# Mutating a nanobody against a stress-response A/B barrel protein

The surface covered by this nanobody was a helical stretch with neighbouring loops and a piece of strand, on a stress-response A/B barrel domain-containing protein from Alcaligenaceae. All structures and outcomes here were computed, and none was verified by experiment.

Target sequence: MFRHIVMLSFHHPLPPGDHDEIVRMCQTIQNELAGVLELRFVTNSSDRAHSYTHAFVADFVDAAAHDEYQQAPAHLPLKQKISTLARQLIVLDYEA

Starting nanobody: EVQLVESGGGLVQAGGSLRLSCVASGITISNSDLAWYRQPPGNERDWVATIFDTYTFYADSVKGRFTVSRDNAKNTLYLQMNSLEPEDTATYYCWDLDNGIWGQGTLVTVSS

Predicted complex (target, then binder):
């Protein structure tokens, strides 16, 4: 199993409508790509979050499934949405 | 090390044109998801344009005036800015979505 975590900060507090849309995009990707075991968009509840208010937490069958996800057309709407909102991101990838 | 270096900024009169460049190193730009942002004086960074492979997307405020493109041979992202307005005055940044890396910015000033 390959785990992909993306910590995000946004230019502005994320509107509830944008939050809900991102969650729906995650569900669509998970439904369309068999190699995506789980893809979640979560709020960072830590008081040590600094500016990283949200994260994607994704589990893939393996590293090859993660590579497929990165290039998949099903991923494009999410990437576009994030590209318009995100200020900074940091990525943690590992095999579990 | 991934680096993005913007250039081509300067002073231009309203109605004029300017072409910004973002030269990448440490990544292959043809395989990268990239964006242009701008930060007007005293304001937060605003999204301008995004390029994924052959797909391009634009903020409503720049549609029809700005064009994002890339030259894979030069490993360079471009922003062609036409019909410039004083409201386009900002520091322009390129951003690598995949690596979370920003360039240092290039200042564009549009005078009336």
């Amino acid at each position: 199993m390959f785990r992909h975590i993306v910590m995000l900060s946004f230019h502005h507090p994320l509107p509830p409508g944008d939050h809900d849309e991102i969650v729906r995009m995650c569900q669509t990707i998970q439904n369309e790509l068999a190699g995506v075991l789980e893809l979640r968009f979560v709020t960072n509840s830590s008081d040590r979050a600094h500016s990283y208010t949200h994260a994607f937490v994704a589990d893939f069958v393996d590293a090859a499934a993660h590579d497929e996800y990165q290039q998949a057309p099903a991923h494009l709407p999410l990437k576009q949405k994030i590209s318009t909102l995100a200020r900074q991101l940091i990525v943690l990838d590992y095999e579990a | 090390e991934v680096q993005l270096v913007e250039s081509g900024g300067g002073l231009v009169q309203a109605g004029g044109s300017l072409r910004l460049s973002c030269v990448a190193s440490g990544i292959t730009i043809s395989n990268s998801d990239l964006a242009w942002y701008r930060q007007p004086p005293g304001n937060e960074r605003d999204w301008v344009a995004t390029i994924f492979d052959t797909y391009t997307f634009y903020a409503d405020s720049v549609k029809g005036r700005f064009t994002v493109s890339r030259d894979n041979a030069k490993n360079t992202l471009y922003l062609q800015m036409n019909s410039l307005e004083p409201e386009d005055t900002a520091t322009y940044y390129c951003w690598d979505l995949d690596n979370g890396i920003w360039g240092q910015g290039t200042l564009v000033t549009v005078s009336s």

Numbering runs sequentially along each chain, not by an antibody scheme. The binder's CDRs mainly met target L76, K79, Q80 and S83 on the helical face, while its framework reached H11, H12, T84, A86 and R87. Mutated positions below always belong to the binder, and their contact partners to the target.

## The CDRs along the helical face

The first mutant was D33→G/Y55→F/L97→W. D33 in CDR1 had a salt bridge to K79, Y55 in CDR2 lay against L76, and L97 in CDR3 rested on K79 and S83. It was predicted to fall far below the starting design. No reliable binding pose emerged, perhaps because glycine gave up the charge pair while tryptophan crowded the helix.

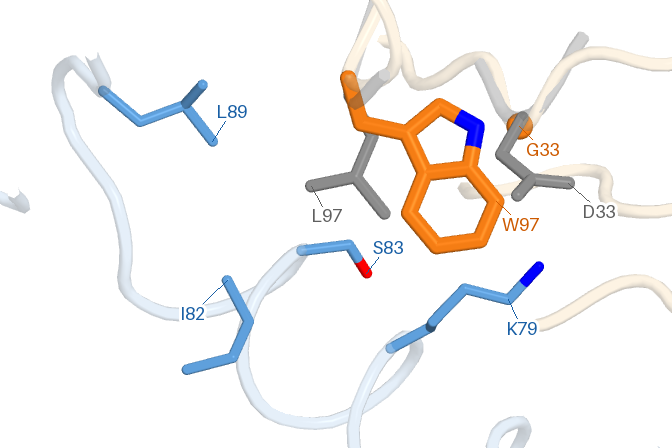
L97→W and D33→G overlaid on the earlier pose near K79 and S83, with old side chains gray, new ones orange and target residues blue. Each close-up shows one of several predicted models, with close polar atoms joined by dashes; the text follows the consensus of the predictions, so the two can differ.

D33→S/L97→W/G100→D changed the same two K79 partners, plus a CDR3 glycine that grazed L89. Compared with the start, it showed a large loss of predicted affinity. Its placement was uncertain. Serine can hydrogen bond, but it is short and uncharged, so it may have been a poor substitute opposite lysine.

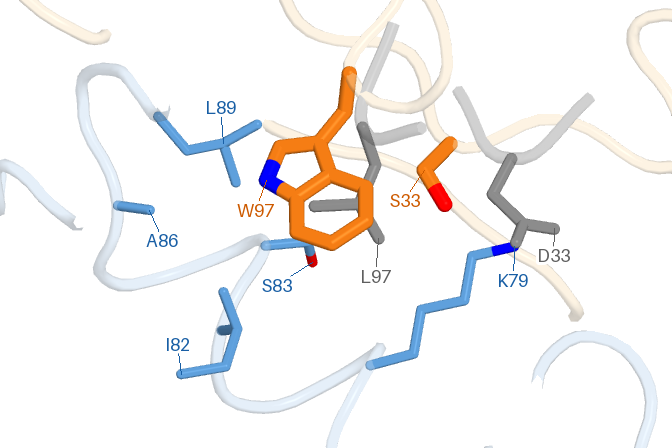
L97→W and D33→S near target K79, I82 and S83.

In F52→Y/T54→G/L97→F, the CDR2 phenylalanine had covered L76, K79 and Q80, T54 had no lasting contact, and L97 sat on K79 and S83. The modelled result was a much worse binder, with no dependable pose. Extra bulk against the helix or a looser CDR2 could have been responsible.

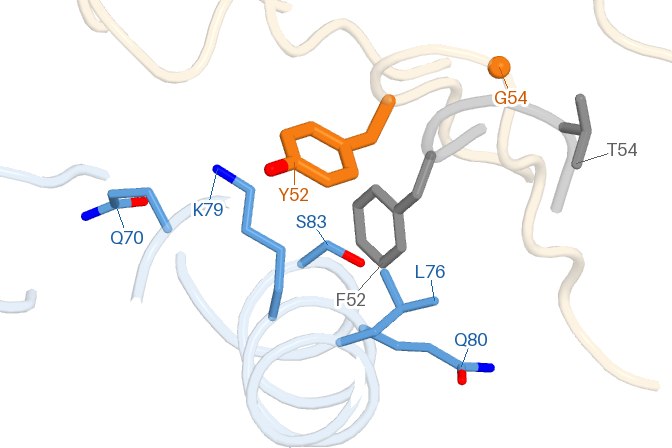
F52→Y and T54→G with target L76, K79 and Q80.

T50→Y/F52→H/F57→Y stayed within CDR2, where T50 hydrogen bonded to S83, F52 spanned L76, K79 and Q80, and F57 leaned on Q80. The prediction was that binding weakened sharply. No convincing complex appeared, and I suspect a tyrosine ring was too large for the threonine's place.

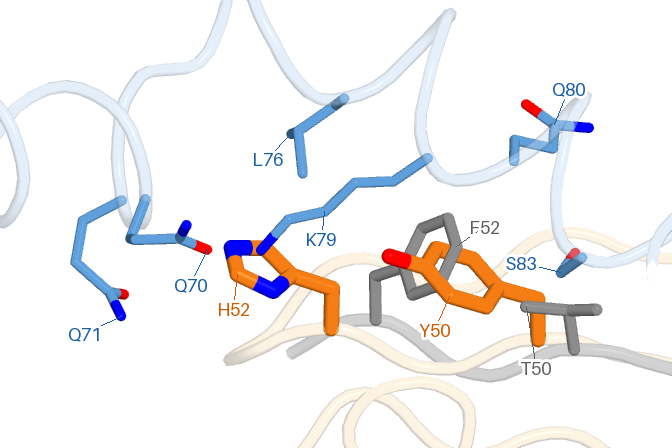
F52→H and T50→Y with target L76, K79, Q80 and S83.

T50→V/Y55→I/L97→Y replaced the S83 hydrogen-bond partner, the ring on L76 and the leucine on K79 and S83. Its computed standing was far beneath the start, and its position was unresolved. Valine has threonine's shape without the hydroxyl, so the missing hydrogen bond may have contributed.

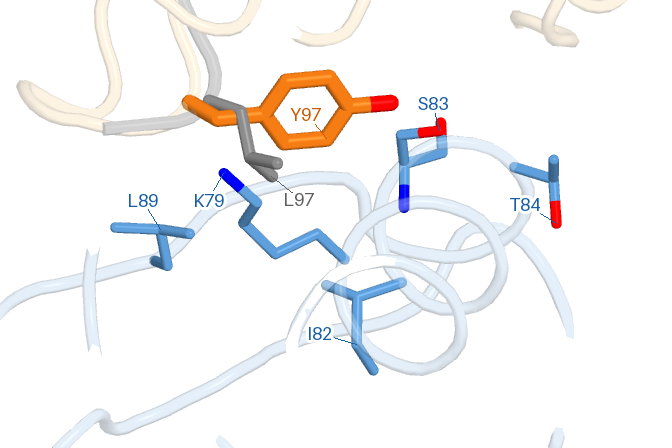
L97→Y overlaid on the earlier pose beside target K79, I82 and S83.

## Around K79 and the strand edge

D33→H/F52→L/N99→R altered the K79 salt bridge, the ring over L76, K79 and Q80, and a CDR3 residue that brushed L89. Relative to the start, predicted affinity rose greatly, and this became the best design so far. H33 hydrogen bonded to K79 and lay against it, L52 kept all of phenylalanine's partners, and R99 still only skimmed L89. Elsewhere, binder D98 formed a salt bridge with K79, and binder E44 gained a hydrogen bond to H12. Leucine may have fitted the helix more comfortably while D98 took over the charge pairing, but no single mutation could be credited.

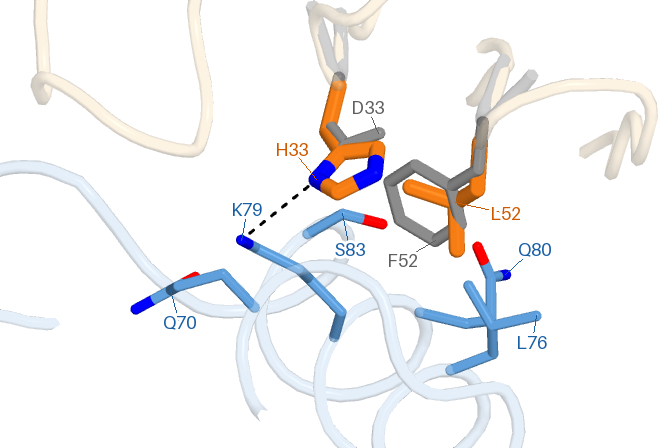
F52→L and D33→H with target L76, K79 and Q80.

On that new background came N31→D/H33→N/G100→M. N31 had no steady partner, H33 bonded to K79, and G100 had been at the edge of L89 in the starting design. These mutations made for a far poorer binder in the model, with no trustworthy pose. Asparagine may have lacked histidine's packing surface, or CDR3 may have needed its glycine.

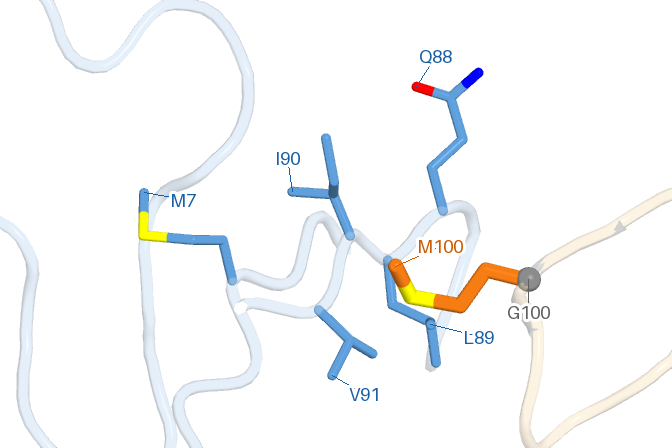
G100→M overlaid on the earlier pose near target Q88, L89 and I90.

L52→N/L97→F/D98→K changed the leucine over L76, K79 and Q80, the leucine now resting on S83, and the aspartate paired with K79. Binding was expected to weaken greatly. The nanobody could not be placed with confidence, plausibly because lysine now faced lysine and position 52 had turned polar.

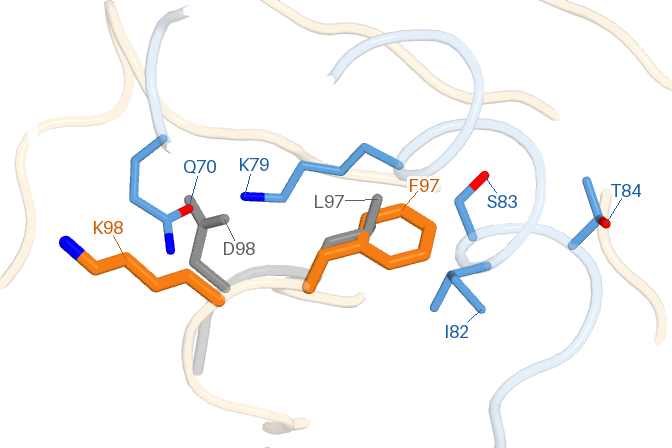
L97→F and D98→K overlaid on the earlier pose near target K79 and S83.

Of the positions in N31→D/F57→M/R99→K, only F57 had a substantial contact, with Q80; N31 was free and R99 grazed L89. The mutant was predicted to trail the best design so far by a wide margin, and its pose was unclear. Flexible methionine may have covered Q80 less well than a flat ring, though N31→D had now featured in two setbacks.

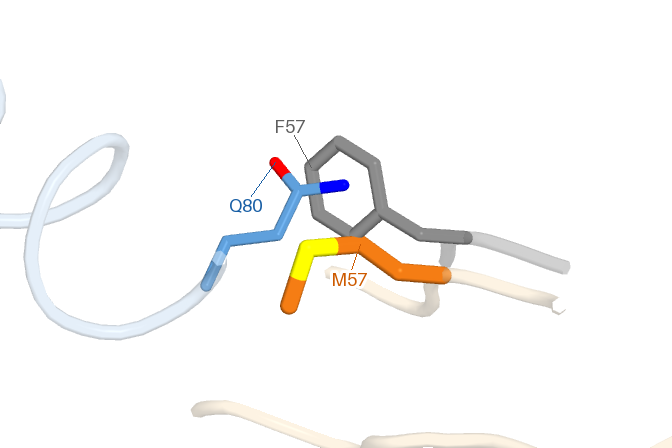
F57→M beside target Q80.

D53→E/L97→F/D98→E lengthened a CDR2 aspartate that skimmed Q71 and L76 and the aspartate bridging to K79, and replaced the leucine on S83. Against the best design so far, computed affinity dropped steeply. No clear binding mode remained. Both charges were preserved, which suggested a problem of size or reach.

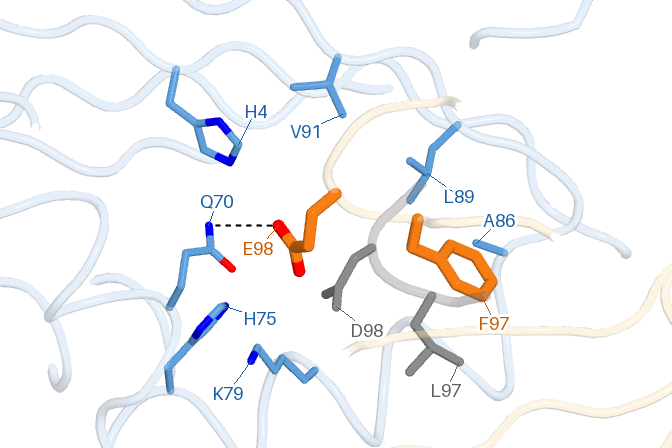
L97→F and D98→E with target residues including K79, A86 and L89.

L52→G/L97→Y/D98→G touched the leucine on L76, K79 and Q80, the leucine on S83, and the K79 salt bridge. It gave a much weaker predicted binder without a settled pose. The glycines removed both packing surface and charge, and probably loosened their loops too.

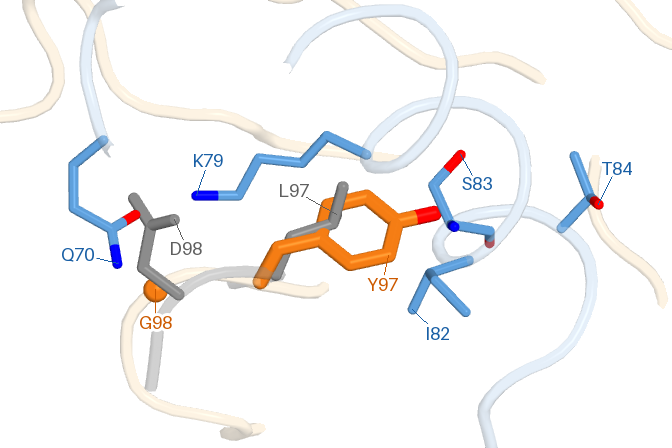
L97→Y and D98→G overlaid on the earlier pose near target K79 and S83.

S32→G/H33→D/Y55→H involved a CDR1 serine with no regular contact, the histidine bonded to K79, and the tyrosine on L76. The model suggested stronger binding, and this mutant became the best design so far. D33 regained its salt bridge to K79 as D98 lost its own, G32 stayed clear of the target, and H55 only brushed L76. Aspartate at 33 may have been the better-placed partner for the lysine, although the contacts did not fully explain the gain.

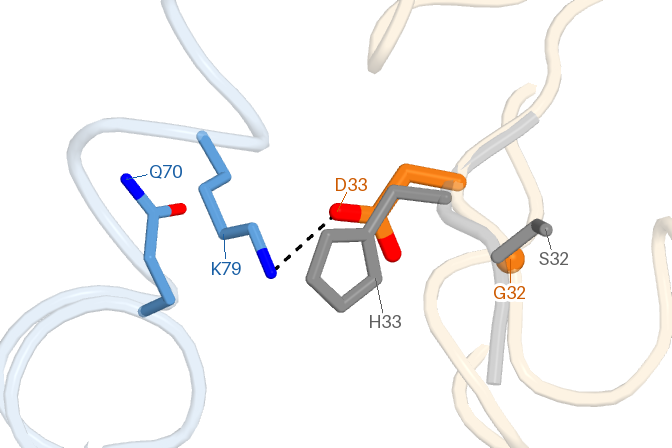
H33→D and S32→G with target Q70 and K79.

## Packing around Q80 and S83

Built on that design, L52→V/F57→Y/L97→T changed the leucine on L76, K79 and Q80, the ring on Q80, and the leucine now contacting K79, I82 and S83. It was predicted to underperform its parent badly, and no firm pose was found. Valine and threonine are shorter than leucine and may have fallen short of the helix.

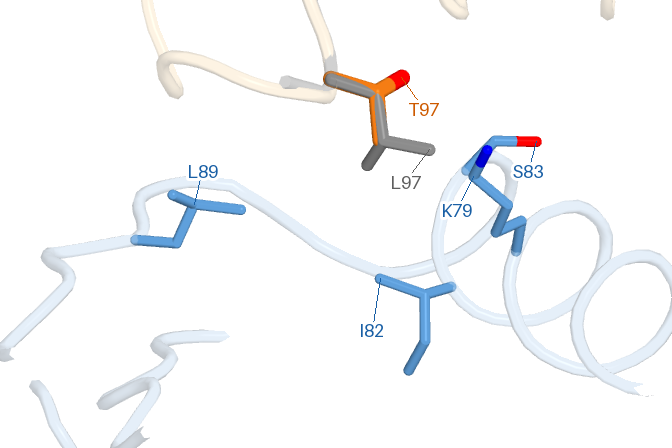
L97→T overlaid on the earlier pose beside target K79, I82 and S83.

L52→E/F57→R/L97→I revisited those three residues and their contacts from L76 to S83. Compared with the best design so far, it lost a great deal of modelled affinity. Its orientation was doubtful. Charges at 52 and 57 would be costly to bury, which made the milder isoleucine mutation hard to judge.

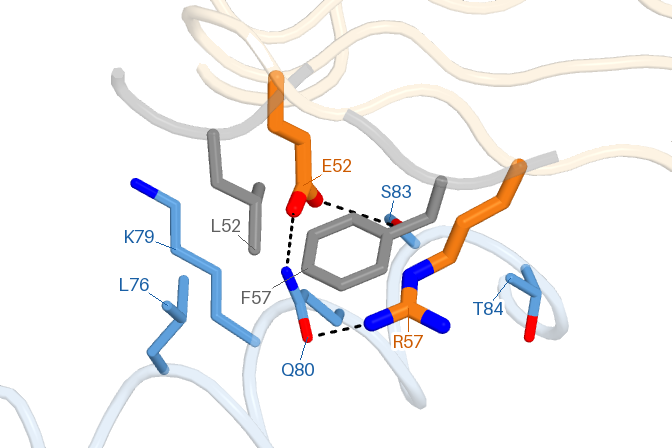
L52→E and F57→R with target L76, K79 and Q80.

In D33→G/F57→W/W95→Q, the original side chains had paired with K79, leaned on Q80 and, from CDR3, covered A86. The combination made for a far worse computed binder that could not be docked reliably. Losing both a salt bridge and a broad nonpolar surface was a plausible cause.

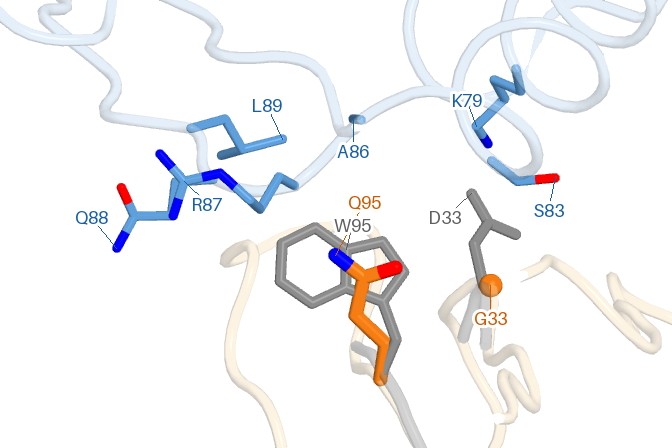
W95→Q and D33→G overlaid on the earlier pose near target K79, S83 and A86.

D33→E/H55→G/R99→F altered the K79 salt bridge and two residues that lightly touched L76 and L89, respectively. Binding was predicted to weaken greatly, with no credible pose. Glutamate's extra carbon may have misplaced the charge, but the other mutations could equally have disturbed the loops.

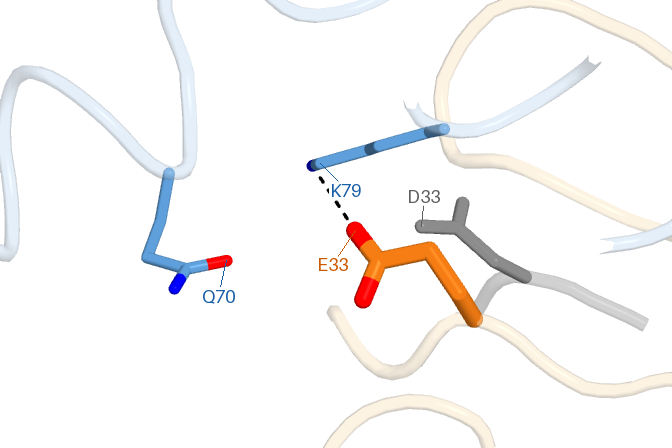
D33→E with target Q70 and K79.

T50→D/L52→Q/F57→T replaced the hydrogen-bond partner of S83, the leucine over L76, K79 and Q80, and the ring on Q80. Its predicted standing was far below the best design so far, and its placement stayed ambiguous. CDR2 had probably become too polar to settle against the helix.

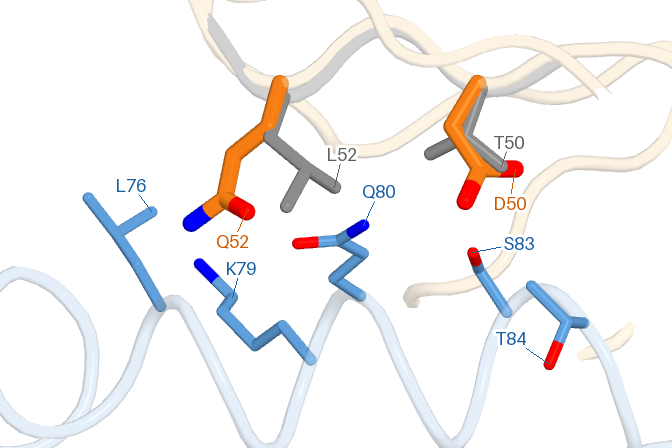
L52→Q and T50→D overlaid on the earlier pose near target L76, Q80 and S83.

## The whole interface

The overall best design carried S32→G/F52→L/Y55→H/N99→R, with position 33 back at aspartate. It was predicted to bind far better than the start, with moderate confidence in its interface.

Final sequence: EVQLVESGGGLVQAGGSLRLSCVASGITISNGDLAWYRQPPGNERDWVATILDTHTFYADSVKGRFTVSRDNAKNTLYLQMNSLEPEDTATYYCWDLDRGIWGQGTLVTVSS

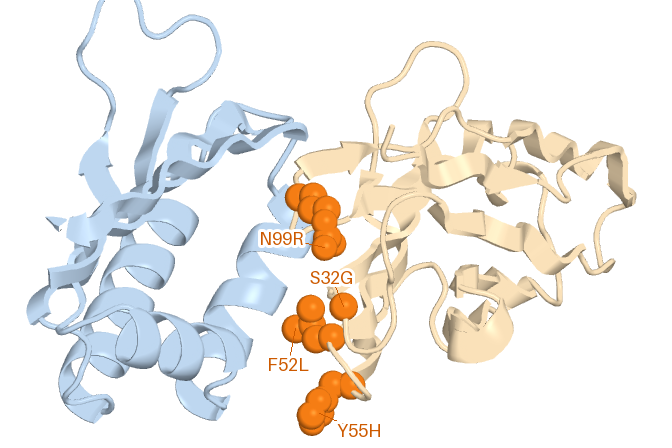
The final complex, with the target pale blue, the binder pale orange and side chains that differ from the start shown as orange spheres.

Since mutations always came in threes, these preferences remain inferences. The predictions favored an aspartate paired with target K79, from binder position 33 or, alongside histidine at 33, from 98. Along the helix they favored leucine at 52 over L76, K79 and Q80, phenylalanine at 57 on Q80, threonine at 50 bonded to S83, and leucine at 97 on K79, I82 and S83. Close packing on L76 from position 55 appeared dispensable.

Binder W95 covered A86, and the framework supplied the rest: Y37 and W102 hydrogen bonded to the target backbone between S83 and R87, W47 lay on T84, and E44 and R45 met H12 and H11. Those framework residues were never varied.

The predictions argued against leaving K79 without an acidic partner, putting polar or smaller residues in place of L52, and replacing T50, F57 or L97. Aromatic rings at 97 appeared repeatedly, and only in mutants predicted to bind far worse.